# Shaping a Nanobody Interface, One Mutation at a Time

## The target and its site

The target is a ribosomal protein eL8/eL30/eS12/Gadd45 domain-containing protein from Lactobacillaceae, and the sequence shown may be one domain of it. The binder is a nanobody, a single antibody domain that reaches its target mainly through three loops, CDR1, CDR2 and CDR3.

The structures here are computed, and so are the verdicts on binding: they express how good an interface is predicted to be, and no experiment supports them.

Target sequence: MTPIQQAEQLLGLARRAGKLTTGEGFVLTAIRDGSAKLVMLASDTAKNTTKTISDKSSFYEVPLSTALTRDQLSNAIGALRSVVAVTDSGFAKKLIKLLT

Starting nanobody: QVQLVESGGGLVQAGGSLRLSCAASGRITDNMIYGWFRQAQGKEREFVATIHGKLGSTYYTNSVKGRFTISRDDATNTVYLQMNSLKPEDTAIYYCAAIETSVYRGRMREEDVDYWGQGTQVTVSS

Co-folded model of the target and the binder:
Amino acid sequence: MTPIQQAEQLLGLARRAGKLTTGEGFVLTAIRDGSAKLVMLASDTAKNTTKTISDKSSFYEVPLSTALTRDQLSNAIGALRSVVAVTDSGFAKKLIKLLT
Amino acid sequence: QVQLVESGGGLVQAGGSLRLSCAASGRITDNMIYGWFRQAQGKEREFVATIHGKLGSTYYTNSVKGRFTISRDDATNTVYLQMNSLKPEDTAIYYCAAIETSVYRGRMREEDVDYWGQGTQVTVSS
Repeated sequence: MTPIQQAEQLLGLARRAGKLTTGEGFVLTAIRDGSAKLVMLASDTAKNTTKTISDKSSFYEVPLSTALTRDQLSNAIGALRSVVAVTDSGFAKKLIKLLT
Repeated sequence: QVQLVESGGGLVQAGGSLRLSCAASGRITDNMIYGWFRQAQGKEREFVATIHGKLGSTYYTNSVKGRFTISRDDATNTVYLQMNSLKPEDTAIYYCAAIETSVYRGRMREEDVDYWGQGTQVTVSS
């Protein structure tokens, strides 16, 4: 199983554990208040959303990954999403290790 | 394999400006993060700025915020560091750096760097 496939499975587990926040507005809030430990931004997200999320994540020093496409991210969590915040440090550390 | 070649260093008076260039070549991916480090004589190499090669997001160390701007030209794979309002304490060898990773953190740590340039000397006279 590839590191990408392992990251997809781990995202599914994090979703079931209630450790994901989805939606651009909610993700931005989680970046600002420190609850976002990793942001997953789909690599094929529209330019405006990409800029907004990536600039905010950089400013607040929240790790950001674009390793998954929208289809991969959506399939991993079972919902159509372009952006997701991982709010658990344990899941975030494991995901970062797989994605790096 | 990525090769980084810096240019644009030199001698400048305090208050002046200089633009550094870093030409990147070789196997360039969408996962490239570029940065600048600097090393003053007798000191450890320190982080200056990063830019995500695809996303364009930037991050700066506090001592250069508002004075330095990192940018990138997609067409030429060239990274720039525009340095304004230069001070004698900016005197250093400036190194272009790159890391290949799918995770961008803003700051780049020296121990995580995959590729280094040879460095270019910047000297700011009082």

Residues are numbered straight along each chain as shown, not by an antibody numbering scheme.

The site on the target combines two kinds of surface. One helix offers T50, K51, S54, D55, S57, S58 and F59, which is mostly polar. The loop after it runs from E61 through V62, P63, L64, S65 and T66 to A67, and near the end of the chain I96 and L99 add greasy surface beside T100.

In the starting model, the nanobody's CDR2 lies over the helix and reaches E61, while its CDR3 runs along the loop and touches L99. Several numbers occur in both chains, so the text says which protein a residue belongs to.

Each candidate below changes the working design, which is the best design so far. A mutation is carried forward only if it is predicted to improve on that design.

## Two serines, one in each loop

The first candidate is S57G, in CDR2. The binder's S57 hydrogen-bonds to the target's S54 and D55 and rests against S54. Glycine removes the side chain entirely.

S57G is expected to hurt badly, and the working design stays as it is. The model no longer settles on a placement for the nanobody, so there are no new contacts to read. A likely reason is the loss of the hydroxyl group that bonds to the helix.

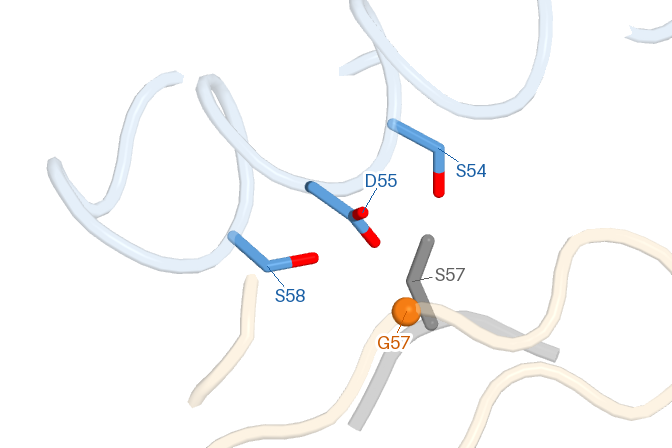
Close-up of S57G near target residues S54, D55 and S58, with the old side chain in gray, the new one in orange and the target in blue. Here and below, any dashes link polar atoms that lie close in one sampled model; the description keeps to bonds found in a majority of the models.

Next comes S102G, in CDR3. The binder's S102 is busy: its backbone bonds to the target's S65 and pairs with the backbone of T66, while its side chain bonds to the backbone of L99 and sits against A67.

This mutation, too, is expected to hurt badly, and it is dropped. Again the model finds no dependable placement. Glycine cannot make the side-chain bond to L99, and its flexibility may also unsettle the loop.

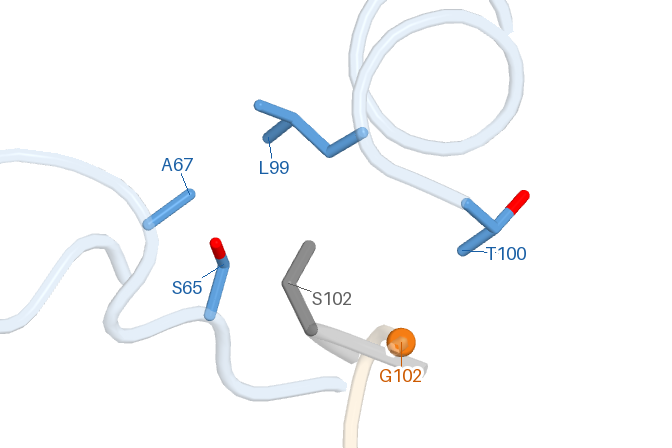
Close-up of S102G near target residues S65, A67, L99 and T100.

## The tyrosine facing E61

Y59, in CDR2, hydrogen-bonds to the target's E61 and lies against it. The candidate Y59E puts an acid there instead.

The prediction is a large loss, so Y59 stays. No reliable placement remains to inspect. Two negative charges facing each other, the new glutamate and the target's E61, would probably repel.

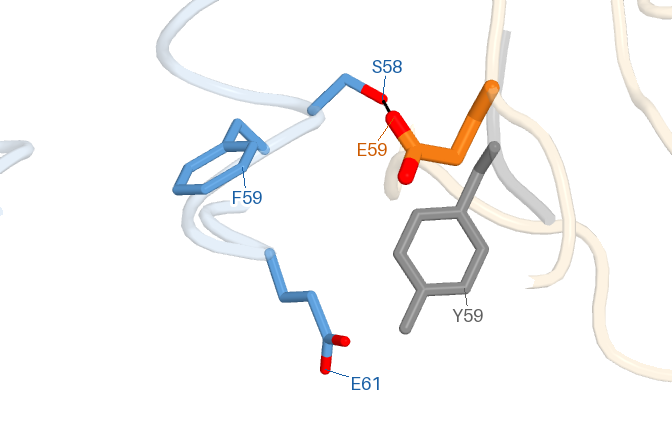
Close-up of Y59E near target residues S58, F59 and E61.

Y59R tests the opposite charge at the same position, again replacing the tyrosine that bonds to E61 and rests on it. On charge alone, arginine should be attracted to E61.

Y59R is nevertheless expected to hurt badly, and the working design is unchanged. The binding pose is lost here as well. Charge alone therefore cannot account for both results; what glutamate and arginine share is the lack of tyrosine's aromatic ring.

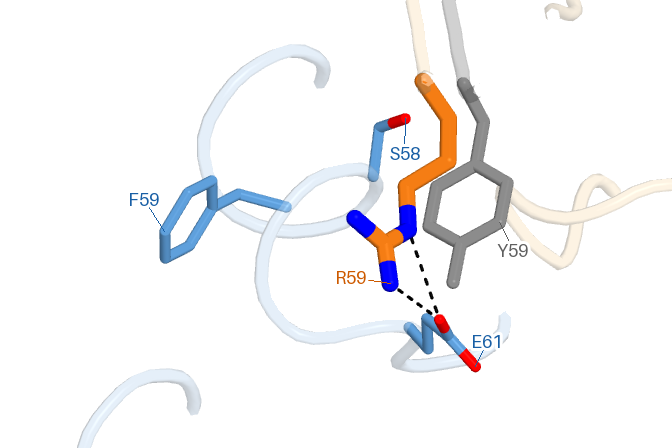
Close-up of Y59R near target residues S58, F59 and E61.

## Along the CDR3 loop

G106 lies further along CDR3, where it has only a marginal contact with the target's S58. The candidate G106F adds a large aromatic side chain.

G106F is expected to make little difference, and it is not kept. The new phenylalanine does lie against the target's S57, S58, E61, V62 and L64, but the binder's S57 loses its hydrogen bond to D55. The added contact may be offset by that loss.

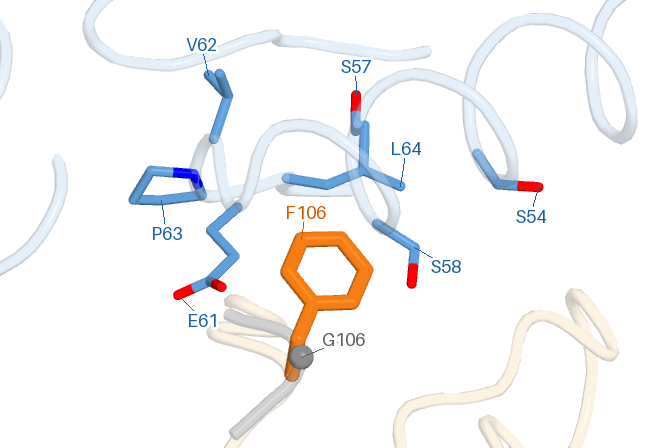
Close-up of G106F near target residues S54, S57, S58, E61, V62, P63 and L64.

The candidate Y104H changes a neighbor in the same loop. Y104 pairs backbone to backbone with the target's L64.

No real change is predicted, and Y104 remains. H104 keeps the pairing with L64, which does not depend on the side chain. Elsewhere, the binder's Y59 now touches the target's F59, while its S57 loses its hydrogen bonds to S54 and D55 and its S102 loses the backbone bond to S65. The contacts alone do not explain why such losses leave the prediction level.

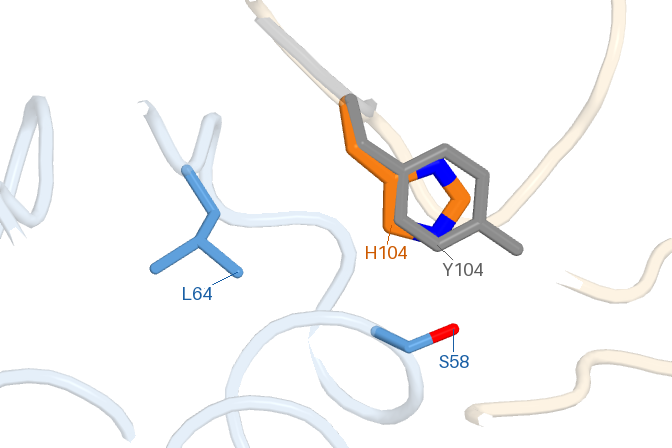
Close-up of Y104H near target residues S58 and L64.

S102Y returns to the CDR3 serine, with its backbone bonds to the target's S65 and T66, its side-chain bond to the backbone of L99 and its contact with A67. Tyrosine is far larger.

S102Y is expected to be roughly neutral, so the serine is kept. Y102 spreads over the target's I4, A67 and L99 and keeps the backbone bond to S65. Its backbone now pairs with L99 instead of T66, and the side-chain bond to L99 is gone. Greater nonpolar contact seems to be traded for lost polar contact.

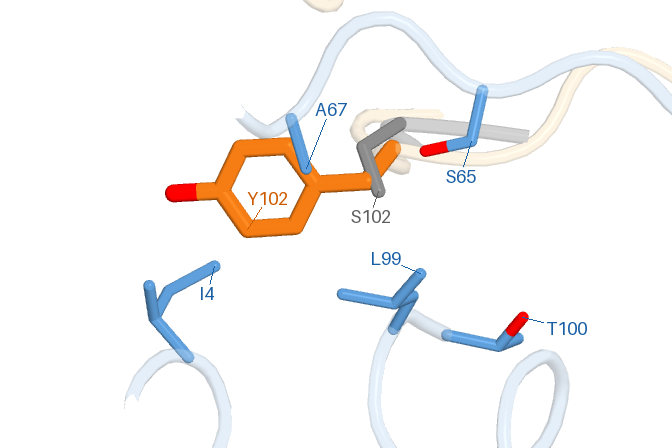
Close-up of S102Y near target residues I4, S65, A67, L99 and T100.

## CDR2 over the helix

T58 sits between S57 and Y59 in CDR2, and its backbone hydrogen-bonds to the target's S58. The candidate T58D swaps a neutral side chain for an acidic one.

T58D is expected to help, and the design carrying it becomes the working design. The backbone bond to the target's S58 remains, and the binder's Y104 gains a hydrogen bond to that same S58. This extra bond may contribute, but D58 shows no side-chain contact of its own, so the benefit is only partly explained.

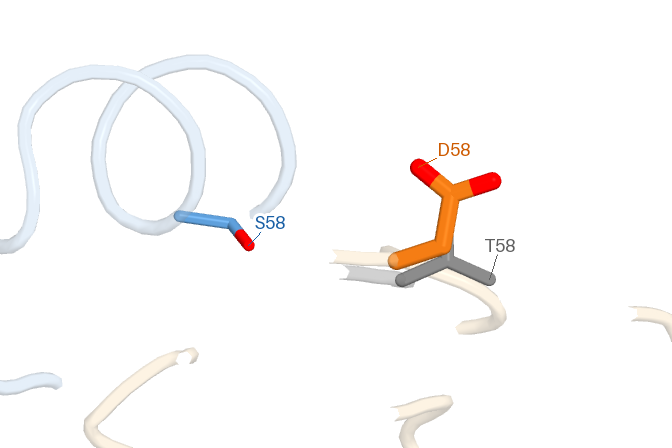
Close-up of T58D near target residue S58.

With D58 in place, the next candidate is S57A. The binder's S57 now bonds to both the side chains and the backbone of the target's S54 and D55, and it rests against S54. Alanine is similar in size but has no hydroxyl.

S57A is expected to hurt, though less severely than S57G did in the earlier design, and it is set aside. A57 still touches S54, but every hydrogen bond from this side chain is gone, and the binder's Y104 no longer lies against the target's S58. Both results at position 57 fit a need for the hydroxyl.

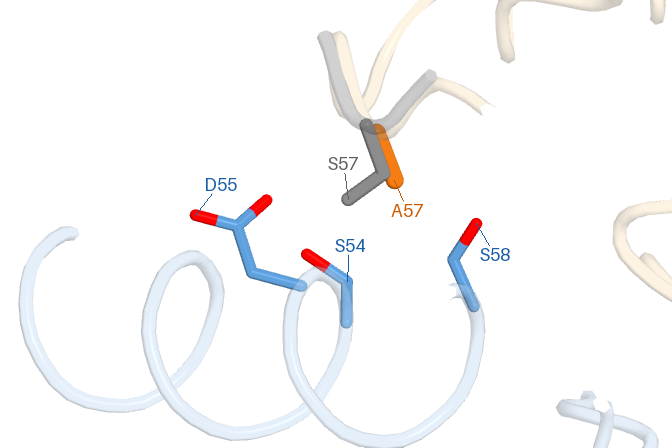
Close-up of S57A near target residues S54, D55 and S58.

Y59S keeps a hydroxyl at position 59 but removes the ring. The tyrosine it replaces bonds to the target's E61 and lies against it.

The expected effect is harmful, and Y59 is retained. S59 has only faint contact with the target's S58 and E61. The binder's V103 gains contact with P63 and its R107 with E61, while its S102 loses A67. Serine is probably too small to fill tyrosine's place.

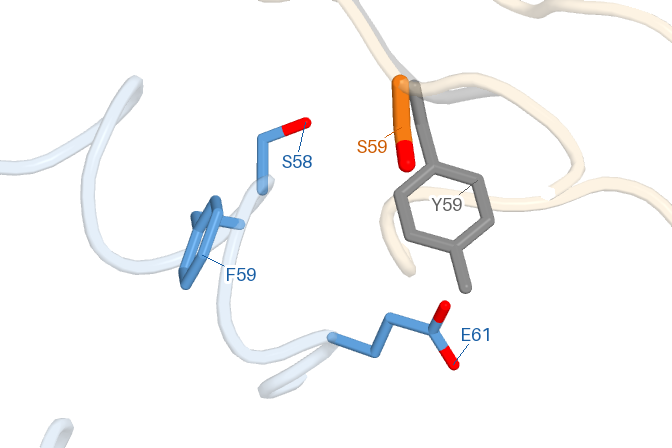
Close-up of Y59S near target residues S58, F59 and E61.

The candidate L55Q moves to the start of this stretch. L55 is a nonpolar residue resting against the target's S54, and glutamine is polar.

L55Q is expected to hurt badly, so L55 stays. Q55 does reach the target, touching T50 and hydrogen-bonding to T66, and the binder's Y59 now meets S58 and F59. But the binder's S57 loses its bond to S54, its D58 loses the backbone bond to the target's S58, and D58 now sits close to the target's D55, a pair of like charges. The new polar bond probably does not repay this disruption.

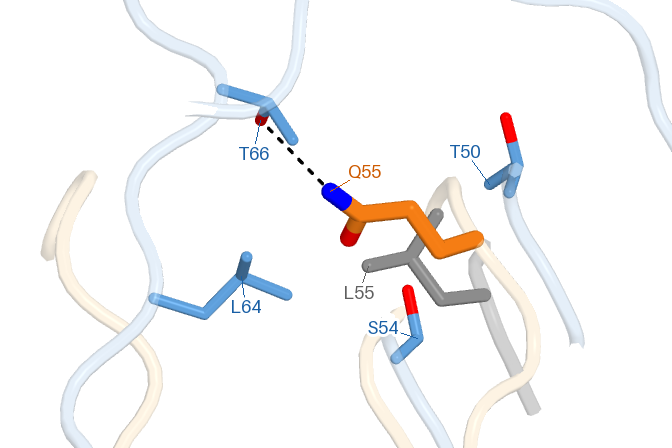
Close-up of L55Q near target residues T50, S54, L64 and T66.

## Between the greasy patch and E61

V103, in CDR3, rests against the target's I96 and L99, both nonpolar. The candidate V103W keeps the nonpolar character but adds a great deal of bulk.

V103W is expected to hurt badly, and it is rejected. The model gives no trustworthy placement. Tryptophan may simply be too large for the space valine occupies.

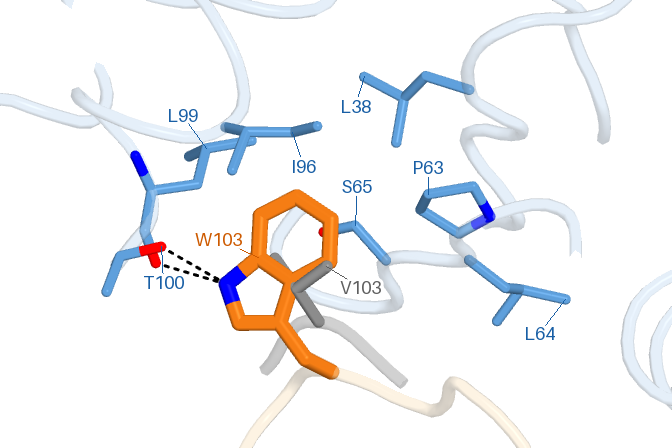
Close-up of V103W near target residues L38, P63, L64, S65, I96, L99 and T100.

Y59H again replaces the tyrosine that bonds to E61 and lies against it. Unlike the earlier substitutions here, histidine has an aromatic ring that can also hydrogen-bond.

Y59H is expected to leave binding about where it was, and tyrosine is kept. H59 still lies against the target's E61 and bonds to the backbone of S58, though the binder's S102 loses contact with A67. A polar aromatic ring seems to be what the two residues have in common.

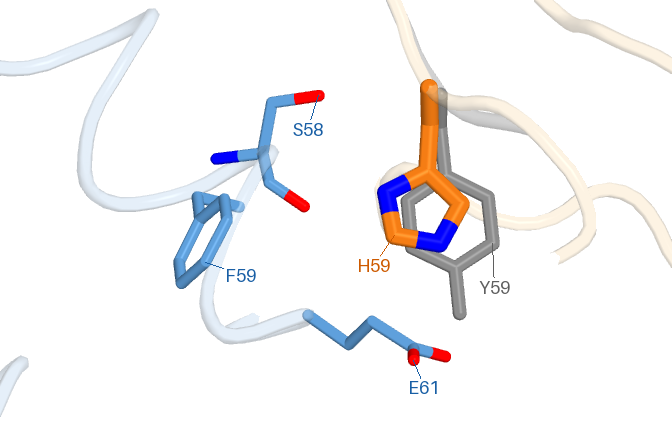
Close-up of Y59H near target residues S58, F59 and E61.

G106P revisits the glycine that only grazes the target's S58. Proline adds a compact nonpolar ring and restricts the backbone.

G106P is expected to help, and it joins T58D in the working design. P106 rests against the target's S58 and E61, and the binder's Y104 now also touches L64. Since phenylalanine touched more of the target without a predicted gain in the earlier design, contact alone is a poor explanation; proline's stiffness may matter too.

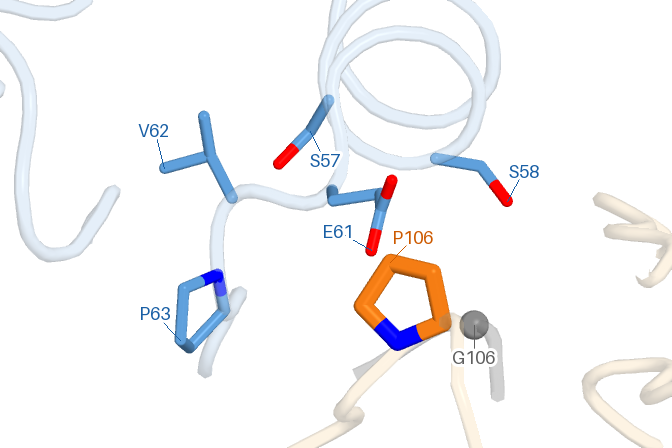
Close-up of G106P near target residues S57, S58, E61, V62 and P63.

The candidate S102T makes a small change to the CDR3 serine. At this stage S102 bonds through its backbone to the target's S65 and through its side chain to the backbone of L99, and it touches A67. Threonine keeps the hydroxyl and adds a methyl group.

S102T is expected to be neutral, and S102 stays. T102 keeps all of those contacts and pairs with the backbone of T66, while the binder's R107 forms a salt bridge with E61. The contacts do not show why these additions bring no predicted gain.

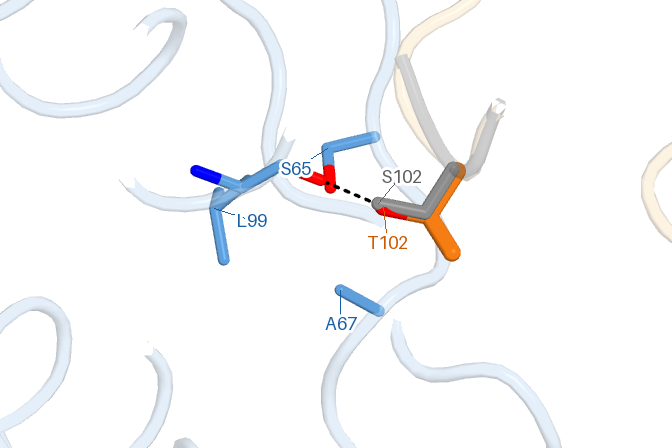
Close-up of S102T near target residues S65, A67 and L99.

## Nonpolar anchors and the loop edge

L55I exchanges one nonpolar side chain for another of the same size but different branching. L55 rests against the target's S54.

L55I is expected to help, and it enters the working design beside T58D and G106P. I55 touches the target's T50 and K51 as well as S54, although the binder's S57 gives up its bond to the backbone of S54. The branched shape probably suits this part of the helix better.

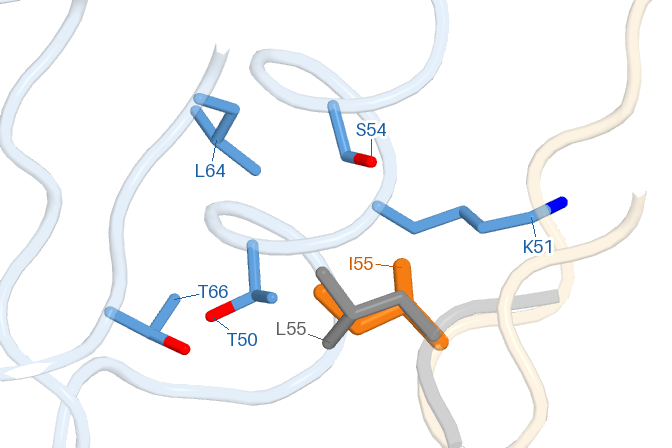
Close-up of L55I near target residues T50, K51, S54, L64 and T66.

V103Q puts a polar side chain where valine rests against the target's I96 and L99.

V103Q is expected to hurt badly, and valine stays. Once more, no dependable placement survives. Glutamine's polar end is probably a poor match for these nonpolar neighbors.

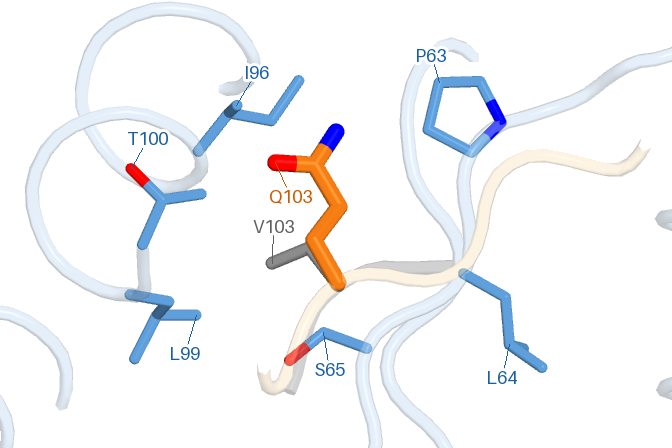
Close-up of V103Q near target residues P63, L64, S65, I96, L99 and T100.

S102T is tested again, now alongside I55. In this working design S102 has its backbone bonds to the target's S65 and T66, its side-chain bond to the backbone of L99 and its contact with A67.

The prediction is level once more, and S102 is kept. T102 loses the backbone bond to S65 and keeps the rest. Threonine's retained hydroxyl probably helps it stand in for serine.

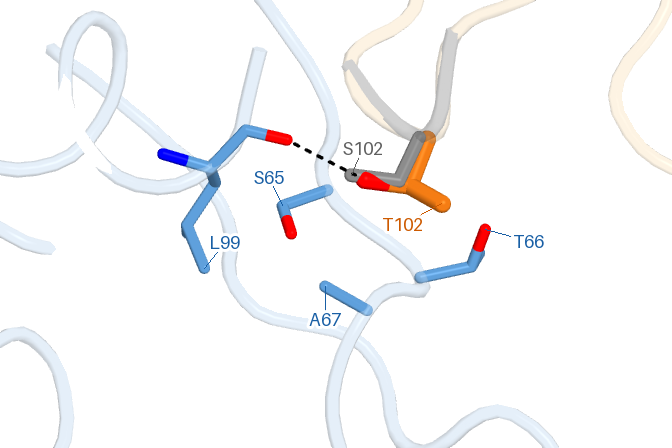
Close-up of S102T, tested alongside I55, near target residues S65, T66, A67 and L99.

N31W is in CDR1, where N31 has only a glancing contact with the target's T66. Tryptophan offers a much larger surface.

N31W is expected to change little, and it is not adopted. W31 only skims the target's T66 and A67, so its size seems to find little to press against.

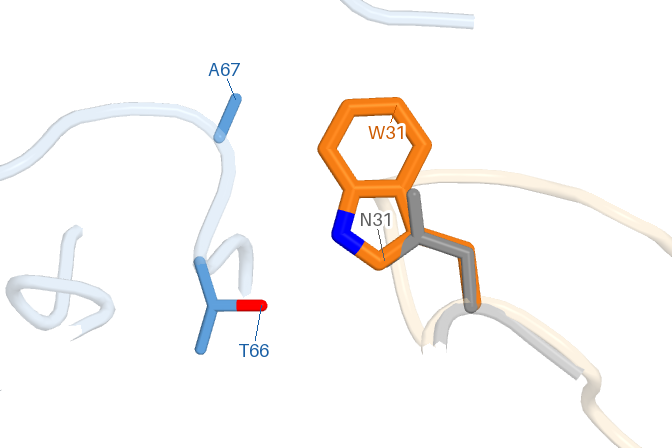
Close-up of N31W near target residues T66 and A67.

## The best design

The best design carries L55I, T58D and G106P, and it is predicted to be far better than the starting nanobody.

Final nanobody: QVQLVESGGGLVQAGGSLRLSCAASGRITDNMIYGWFRQAQGKEREFVATIHGKIGSDYYTNSVKGRFTISRDDATNTVYLQMNSLKPEDTAIYYCAAIETSVYRPRMREEDVDYWGQGTQVTVSS

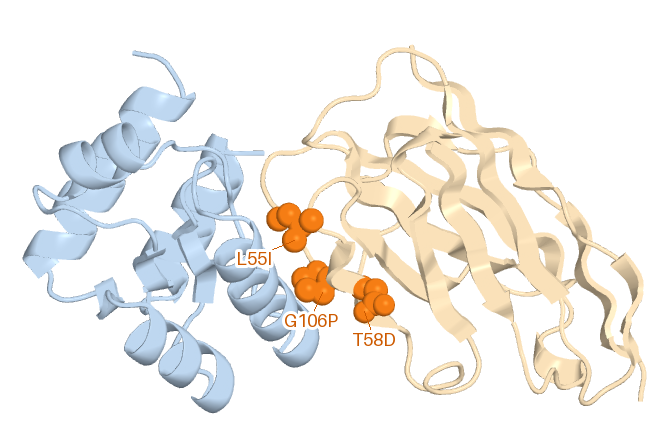
The whole final complex, with the target in pale blue, the binder in pale orange and the side chains that differ from the start as orange spheres.

## What this target wants from a binder

The predictions favor a CDR2 that meets the target's helix with a nonpolar residue at 55, ideally branched like isoleucine, and a serine at 57 whose hydroxyl reaches S54 and D55. Glutamine at 55 and glycine or alanine at 57 are best avoided.

At 58, aspartate is favored over threonine, though the reason is unclear and no other residue was tried. Position 59, facing E61, calls for a polar aromatic residue: tyrosine or histidine serves about equally, while serine, glutamate and arginine are all predicted to hurt.

In CDR3, 102 suits serine. Threonine and tyrosine are tolerated, but glycine is not. Position 103 needs a modest nonpolar side chain such as valine against I96 and L99, neither bulky like tryptophan nor polar like glutamine. At 104, histidine matched tyrosine in the starting design, so the backbone pairing with L64 may matter more there than the exact side chain. At 106, proline is favored over glycine, whereas phenylalanine's larger surface brought no predicted gain. Position 31, in CDR1, appears to lie at the margin, where added bulk earns little.

The broader lesson is to match each patch in kind: hydroxyls for the polar helix, a polar ring for E61 and compact nonpolar side chains for the greasy surface. Extra contact alone is not a reliable guide to a better prediction.